The target is a bacterial (2Fe-2S)-binding protein.

Target sequence: MSDCCSTNANPRNRQVTHCPECGERGKKVDRVTLKCLLRPKALRRLEADATFAFCKTPGCPVVYFGPILFRKEDIEVPVFQKSEGGEVPVCYCFGYTRQALRRKGEAGEGEAVVEEITRLVREGKCACEFRNPQGSCCLGNVRQVLGG

Starting minibinder sequence: NEYIEKAEKILELEDEKEIKEALEELVEVLKEVLKEEGFSEEIIEEFVQYLEEFIVKKNEDYLVLAYKYFLRFSKNQELRREMSYVFKIMARAQ

The two are predicted to dock like this:
Amino acid sequence: MSDCCSTNANPRNRQVTHCPECGERGKKVDRVTLKCLLRPKALRRLEADATFAFCKTPGCPVVYFGPILFRKEDIEVPVFQKSEGGEVPVCYCFGYTRQALRRKGEAGEGEAVVEEITRLVREGKCACEFRNPQGSCCLGNVRQVLGG
Amino acid sequence: NEYIEKAEKILELEDEKEIKEALEELVEVLKEVLKEEGFSEEIIEEFVQYLEEFIVKKNEDYLVLAYKYFLRFSKNQELRREMSYVFKIMARAQ
Repeated sequence: MSDCCSTNANPRNRQVTHCPECGERGKKVDRVTLKCLLRPKALRRLEADATFAFCKTPGCPVVYFGPILFRKEDIEVPVFQKSEGGEVPVCYCFGYTRQALRRKGEAGEGEAVVEEITRLVREGKCACEFRNPQGSCCLGNVRQVLGG
Repeated sequence: NEYIEKAEKILELEDEKEIKEALEELVEVLKEVLKEEGFSEEIIEEFVQYLEEFIVKKNEDYLVLAYKYFLRFSKNQELRREMSYVFKIMARAQ
């Protein structure tokens, strides 16, 4: 279902489209993602019916923006776009870190990993809205790490 | 895995009473899974209580509380992945 006509007149539900810190356009993220991934103290600041977008900019400390801002220290897990380390998750649902994916790529197994994740996603077994700070599928990030 | 199969069968149900009963049965299976993983009785009771509130009140916040409570104590990455999938199903069932 697409709700392309859903315009919310409530001022606190206005869609903020550009990150106020870095100026880049964000991507809408579901509230359940914030509920799952915000640390308890930050979660208390999450208002009902507020809408948020995800900031993917690597150098920007903001992760979610809307009526208020949530920064990387407000998030339960390392955020792929905001962290460079080998142990940083790339595919949160299936447990692949940057280093794990790099090792698979070096072993000639990169495409097999992509195929496995694609199959599990097609079977509906991905829970990225609960696990991934961006609230969406990890495949683009996986391909990026493998040298796309 | 018995709990994944039980969760997936919930997706086939449309009747509210059948869904509620299936969710209650799933909670009992999840309780046993946590026992096998070595969770203390106190932790398991709190987890189950959150899920029972979710089922009775149809309030997603209790489901999220149960999920986050589980994540605080689990270090088993495979179980964390499988539980996330099960919770996604439970969220859709209500």

Every structure here, and every verdict on whether binding rises, falls or holds, is computed rather than measured.

With the starting binder as the current lead, what happens when it receives p.Glu60Asp, p.Lys68Ile, p.Ser84Met and p.Tyr85Asp?

Prediction: Computed binding goes down sharply. In the lead's fourth helix, Glu60 rests against target Val32, while Lys68 touches target Cys36 and hydrogen-bonds to the target backbone at Lys35 and Leu38. In its fifth helix, Ser84 meets target Arg131, and Tyr85 meets target Gly124 and Lys125. An isoleucine side chain cannot donate hydrogen bonds, which may matter, but the design has no reliable bound structure and no single mutation can be blamed.

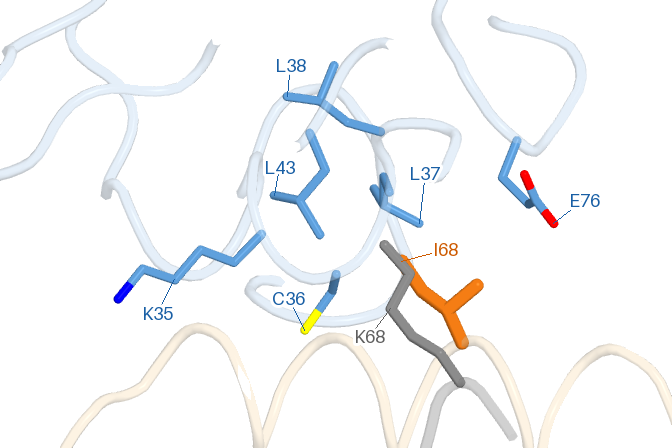
The p.Lys68Ile site with target Lys35, Cys36, Leu38 and Glu76, showing the old side chain in gray, the new in orange and target residues in blue. Throughout, dashed lines are the polar contacts of just the one model drawn; the description keeps to bonds found in a majority of the models.

What does p.Ser84Thr do on its own?

Prediction: The predicted effect is strongly negative. Binder Ser84 lies against target Arg131, and with threonine there the binder cannot be placed with confidence. Threonine keeps the hydroxyl but branches close to the backbone, so it may crowd this spot or suit the helix less well.

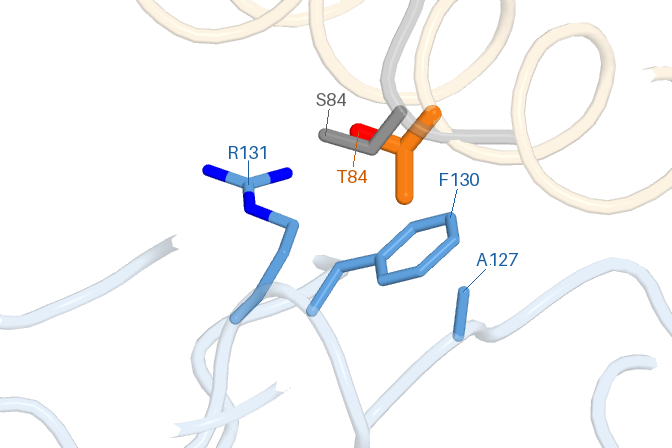
The p.Ser84Thr site beside target Ala127, Phe130 and Arg131.

How does a design with p.Glu60Asp, p.Tyr67Lys, p.Gln77Arg and p.Phe87Glu fare?

Prediction: It comes out far behind in the prediction. In the current lead, Tyr67 sits against target Cys36 and Phe130, Phe87 grazes that same phenylalanine, Glu60 meets target Val32, and Gln77 has no lasting partner. Replacing two aromatic rings with charges beside a nonpolar patch is plausibly costly, though no dependable complex emerges to confirm it.

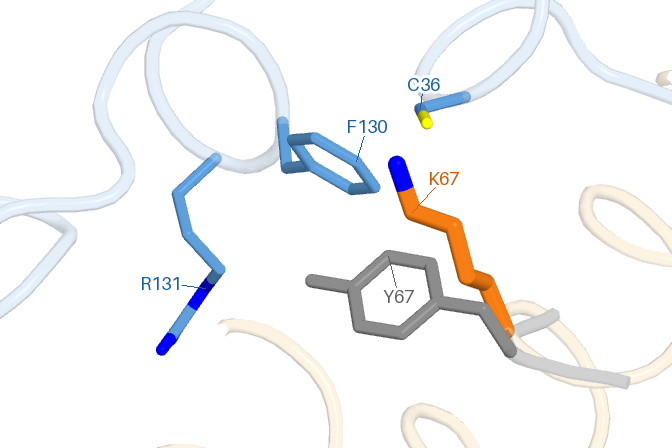
The p.Tyr67Lys mutation, overlaid on the lead's pose, with target Cys36, Phe130 and Arg131.

What follows from combining p.Glu60Gln, p.Tyr67Asp and p.Arg81Met?

Prediction: The combination is computed to be highly unfavorable. The binder loses a charge beside target Val32, its ring against target Cys36 and Phe130, and the fifth-helix arginine that leans on target Phe94. Short, charged aspartate seems a poor substitute for the ring, but the new contacts are uncertain and the mutations cannot be separated.

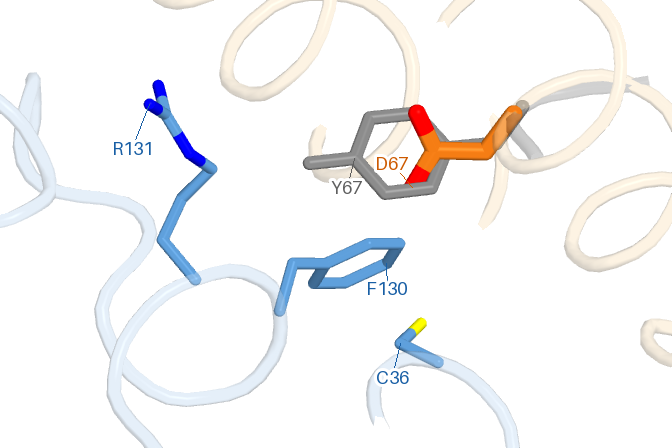
The p.Tyr67Asp mutation, superimposed on the lead's pose, near target Cys36, Phe130 and Arg131.

Where do p.Glu8Ala, p.Gln77Met and p.Arg81Tyr take the binder?

Prediction: Computed binding goes down steeply. Glu8, in the lead's first helix, only brushes target Lys125, and binder Gln77 makes no steady contact. That leaves the loss of binder Arg81 against target Phe94 as a tempting explanation, but the design finds no convincing placement, and light contacts may matter too.

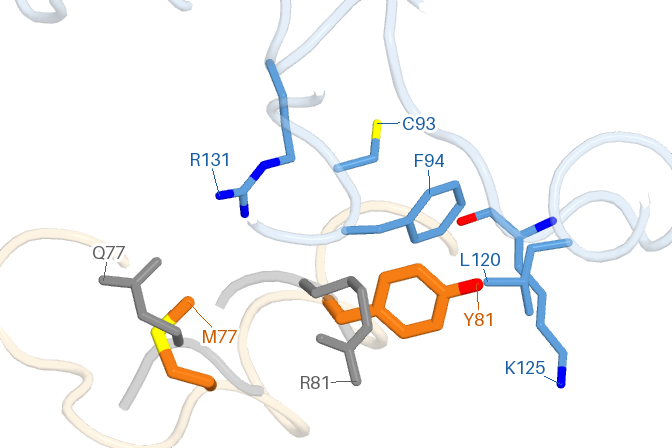
The p.Arg81Tyr and p.Gln77Met sites with target Cys93, Phe94, Leu120, Lys125 and Arg131.

What should we expect from p.Lys6Arg, p.Lys31Phe, p.Tyr67Ile and p.Ser84Thr?

Prediction: Their predicted effect is heavily negative. Binder Lys6 and Lys31, in the first and second helices, have no regular target partners. The other mutations remove the ring beside target Phe130 and put threonine beside target Arg131. The resulting arrangement is unresolved, but p.Ser84Thr is damaging alone and could suffice to explain this.

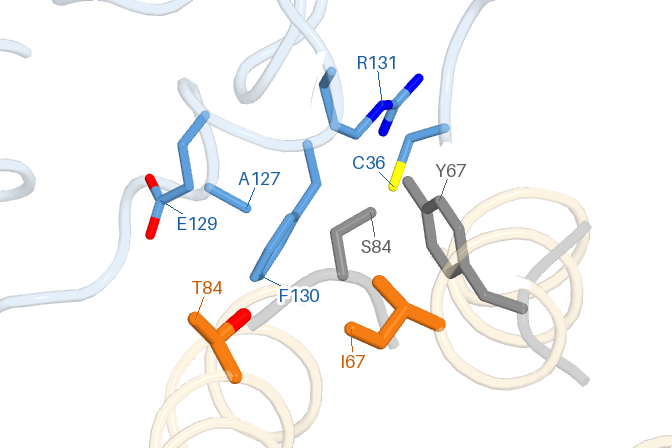
The p.Tyr67Ile and p.Ser84Thr sites with target Cys36, Ala127, Glu129, Phe130 and Arg131.

How do p.Glu8Phe, p.Lys68Glu, p.Gln77Ser and p.Arg81Gln act together?

Prediction: This design falls far behind the current lead in the prediction. Glutamate cannot replace the hydrogen bonds that binder Lys68 donates to the target backbone, and its charge may be unwelcome near carbonyl oxygens. The side chains facing target Lys125 and Phe94 also change, and without a trustworthy complex the cause stays open.

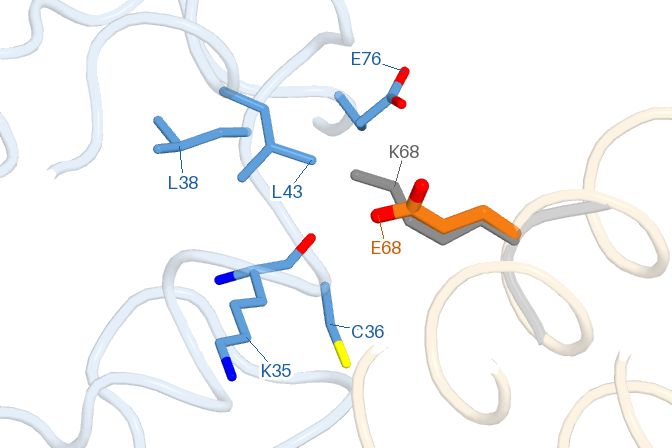
The p.Lys68Glu mutation, placed on the lead's pose, with target Lys35, Cys36, Leu38 and Glu76.

What if the fourth helix takes p.Val64Ile, p.Tyr67Lys and p.Lys68Leu?

Prediction: The set is computed to be very unfavorable. Binder Val64 nestles against target Lys35 and Cys36, where isoleucine adds bulk. Meanwhile the binder gives up both the Tyr67 ring and the Lys68 amino group. Packing and hydrogen bonding may suffer together, although the design's position on the target is unclear.

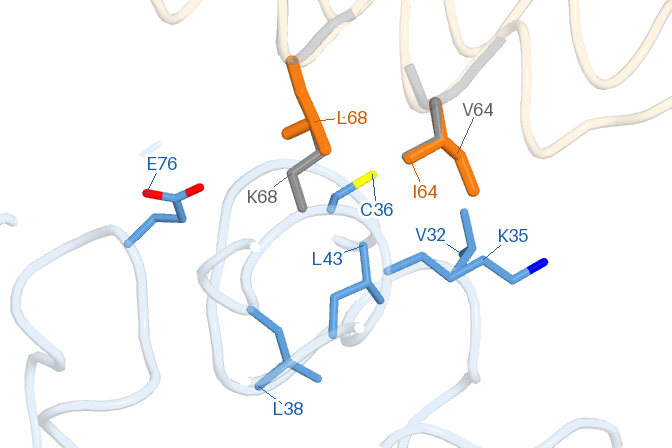
The p.Lys68Leu and p.Val64Ile mutations, overlaid on the lead's pose, with target Val32, Lys35, Cys36 and Leu38.

What comes of p.Lys68Leu, p.Arg81Asn, p.Ser84Trp and p.Tyr85Phe?

Prediction: Computed binding drops a long way. Binder position 68 again loses its donor, the side chain on target Phe94 shortens, and the ring beside target Lys125 loses its hydroxyl. Tryptophan may also be too large for the serine's place against target Arg131. No reliable structure distinguishes these possibilities.

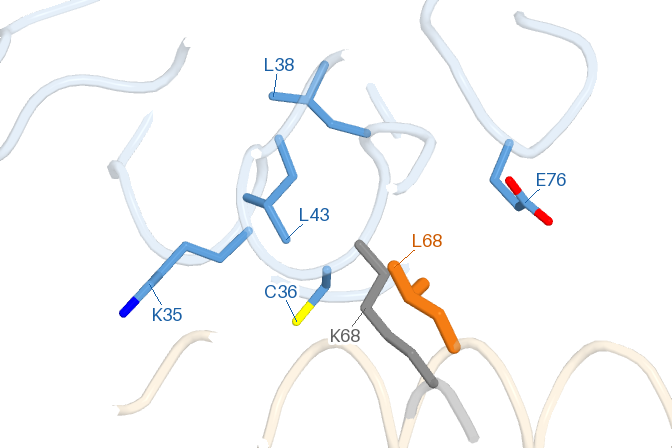
The p.Lys68Leu site among target Lys35, Cys36, Leu38, Leu43 and Glu76.

And what does p.Glu8Ile do by itself?

Prediction: It has a large negative predicted effect. Binder Glu8 hardly reaches target Lys125, yet with isoleucine the design has no settled binding mode. The contacts do not explain so large a change, though a lost charge attraction is one possibility.

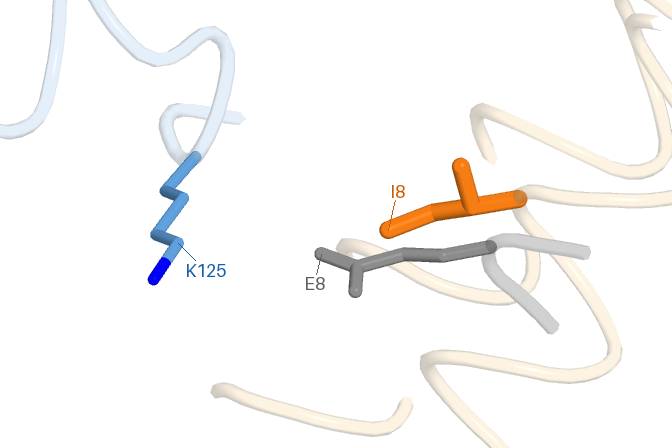
The p.Glu8Ile site with target Lys125.

How does p.Arg81Trp alone compare with the current lead?

Prediction: It comes out behind in the prediction. Binder Arg81 rests on target Phe94, and although tryptophan could in principle pack against that ring, no credible complex results. Arginine's flexibility or charge may suit the site better. The starting sequence remains the lead.

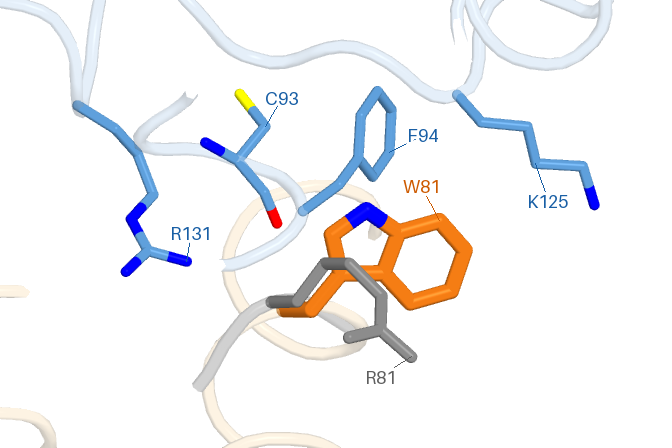
The p.Arg81Trp site with target Cys93, Phe94, Lys125 and Arg131.

What is the effect of p.Arg80Gln, in the fifth helix?

Prediction: Computed binding goes up greatly, and this design becomes the current lead. Binder Arg80 holds a positive charge close to target Arg131, whereas neutral glutamine just skims it. Relief of repulsion is the likely reason. Elsewhere, binder Glu8 gains a salt bridge to target Lys125, while binder Tyr85 loses its contact with target Gly124.

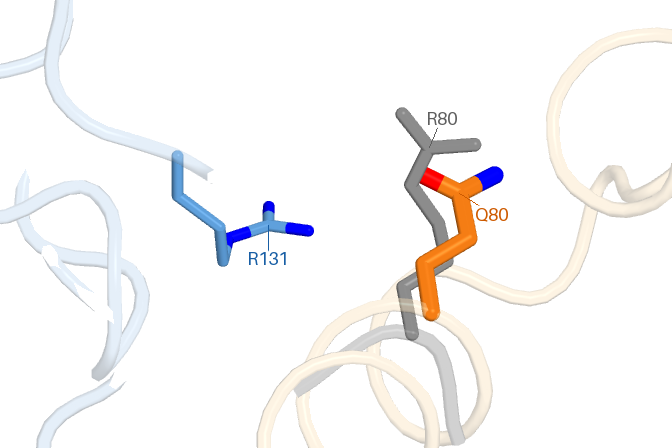
The p.Arg80Gln site beside target Arg131.

With Gln80 in the binder, what do p.Lys68Arg, p.Ser84Ala and p.Ala91Leu do?

Prediction: They are computed to be favorable, and all three pass into the current lead. Binder Lys68 by now hydrogen-bonds to the target backbone at Lys35, Cys36 and Leu38 and pairs with target Glu76. Arginine keeps those interactions but loses the packing against Cys36. Binder Ala84 meets target Arg131 as serine does.

In the fifth helix, Leu91 packs against target Phe130, which alanine scarcely reaches. Binder Phe87 and Lys88 also settle onto that ring, and binder Glu60 gains a salt bridge to target Lys35. Fuller burial of the ring is a reasonable explanation, though no mutation is tested separately.

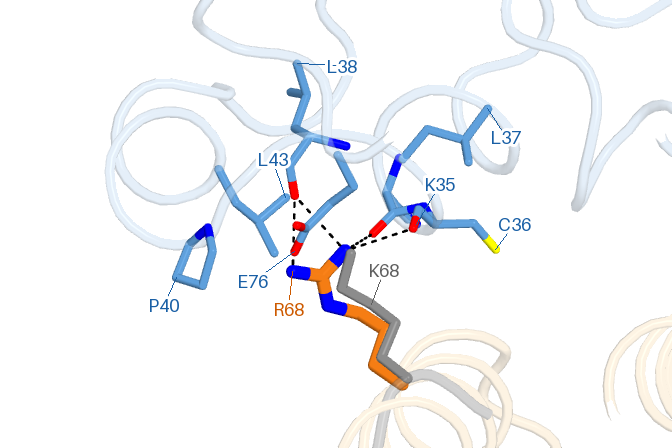
The p.Lys68Arg site with target Lys35, Cys36, Leu38 and Glu76.

What happens with p.Arg68Lys, p.Arg81Trp, p.Ala84Gln and p.Leu91Ala?

Prediction: The predicted effect is strongly negative. Two mutations restore starting residues, one of them removing the leucine from target Phe130. Tryptophan replaces an arginine that now lies along target Cys93, Phe94 and Gly95, and glutamine adds bulk beside target Arg131. Binder Arg81 also sits near that positive target residue, but any relief of repulsion evidently fails to rescue the design, whose bound geometry is uncertain.

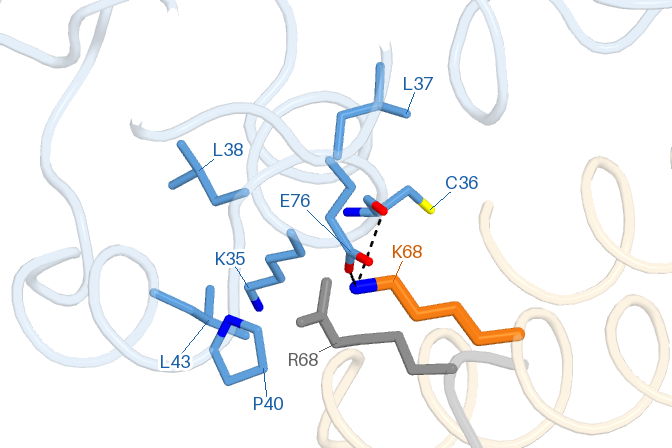
The p.Arg68Lys site with target Lys35, Cys36, Leu38 and Glu76.

Where does a design carrying p.Glu60Ser, p.Gln80Asn and p.Leu91Phe land?

Prediction: It lands behind the current lead in the prediction. Binder Ser60 keeps neither glutamate's contact with target Val32 nor its salt bridge to target Lys35. Binder Asn80 still grazes target Arg131, and binder Phe91 reaches both target Val32 and Phe130, while binder Arg81 slips off target Cys93. The lost glutamate interactions may outweigh whatever the larger ring offers, but the effects are not isolated.

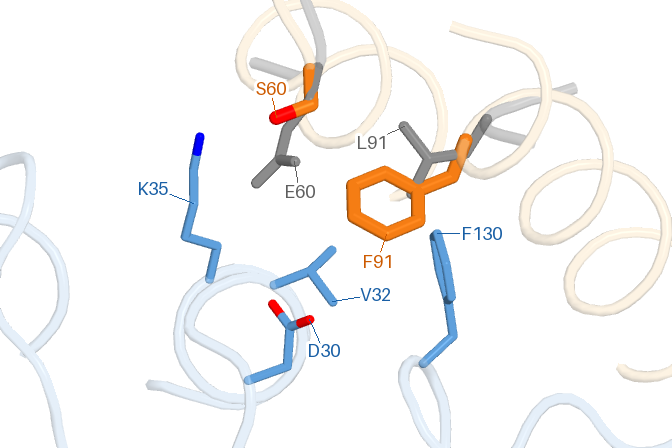
The p.Leu91Phe and p.Glu60Ser sites with target Asp30, Val32, Lys35 and Phe130.

What do p.Asn1Pro, p.Leu11Lys, p.Asn59Asp and p.Glu82Lys do to the current lead?

Prediction: Their predicted effect is positive, and all four are kept. Binder positions 1 and 59, in loops, and 82, in the fifth helix, have no steady target contact before or after. In the first helix, Lys11 lightly touches target Glu123 and Gly124, where leucine has no lasting contact. These contacts do not explain the gain, which might reflect longer-range electrostatics or the binder's own fold.

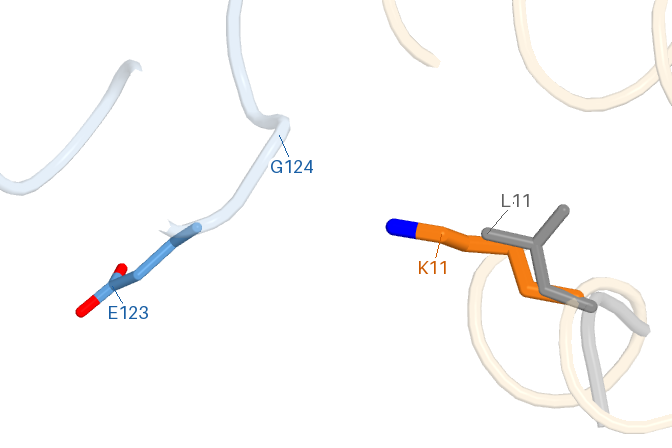
The p.Leu11Lys site near target Glu123 and Gly124.

This last design is the best overall, far ahead of the start in the prediction. It carries p.Asn1Pro, p.Leu11Lys, p.Asn59Asp, p.Lys68Arg, p.Arg80Gln, p.Glu82Lys, p.Ser84Ala and p.Ala91Leu.

Final sequence: PEYIEKAEKIKELEDEKEIKEALEELVEVLKEVLKEEGFSEEIIEEFVQYLEEFIVKKDEDYLVLAYRYFLRFSKNQELQRKMAYVFKIMLRAQ

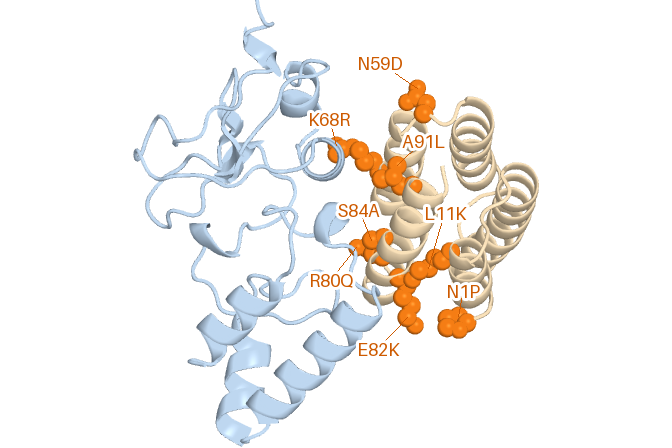
The whole final complex, with the target pale blue, the binder pale orange and side chains that differ from the start as orange spheres.

What, then, does this target want from a binder? The predictions favor nonpolar packing around target Phe130, supplied by binder Tyr67, Phe87, Leu91 and the long side chain of Lys88, with binder Val64 against target Lys35 and Cys36. They also favor positive hydrogen-bond donors facing the target backbone: binder Arg68 at target Lys35, Cys36 and Leu38, and binder Lys88 at target Gly124 and Cys126.

Complementary charges complete the modelled interface. Binder Glu8 pairs with target Lys125, binder Glu60 and Asp61 with target Lys35, binder Arg68 with target Glu76, and binder Arg92 with target Glu129. Near target Arg131, the predictions favor neutral glutamine at binder position 80, the clearest single gain, and a small residue at 84. Binder Arg81 stays on target Phe94 despite the like charge nearby, and binder Tyr85 stays on target Lys125.

Single mutations argue against arginine at binder position 80, threonine at 84, isoleucine at 8 and tryptophan at 81. With less certainty, because the evidence comes from combined mutations, the predictions also disfavor giving up the binder's glutamate at 60, aromatic ring at 67 or positive donor at 68.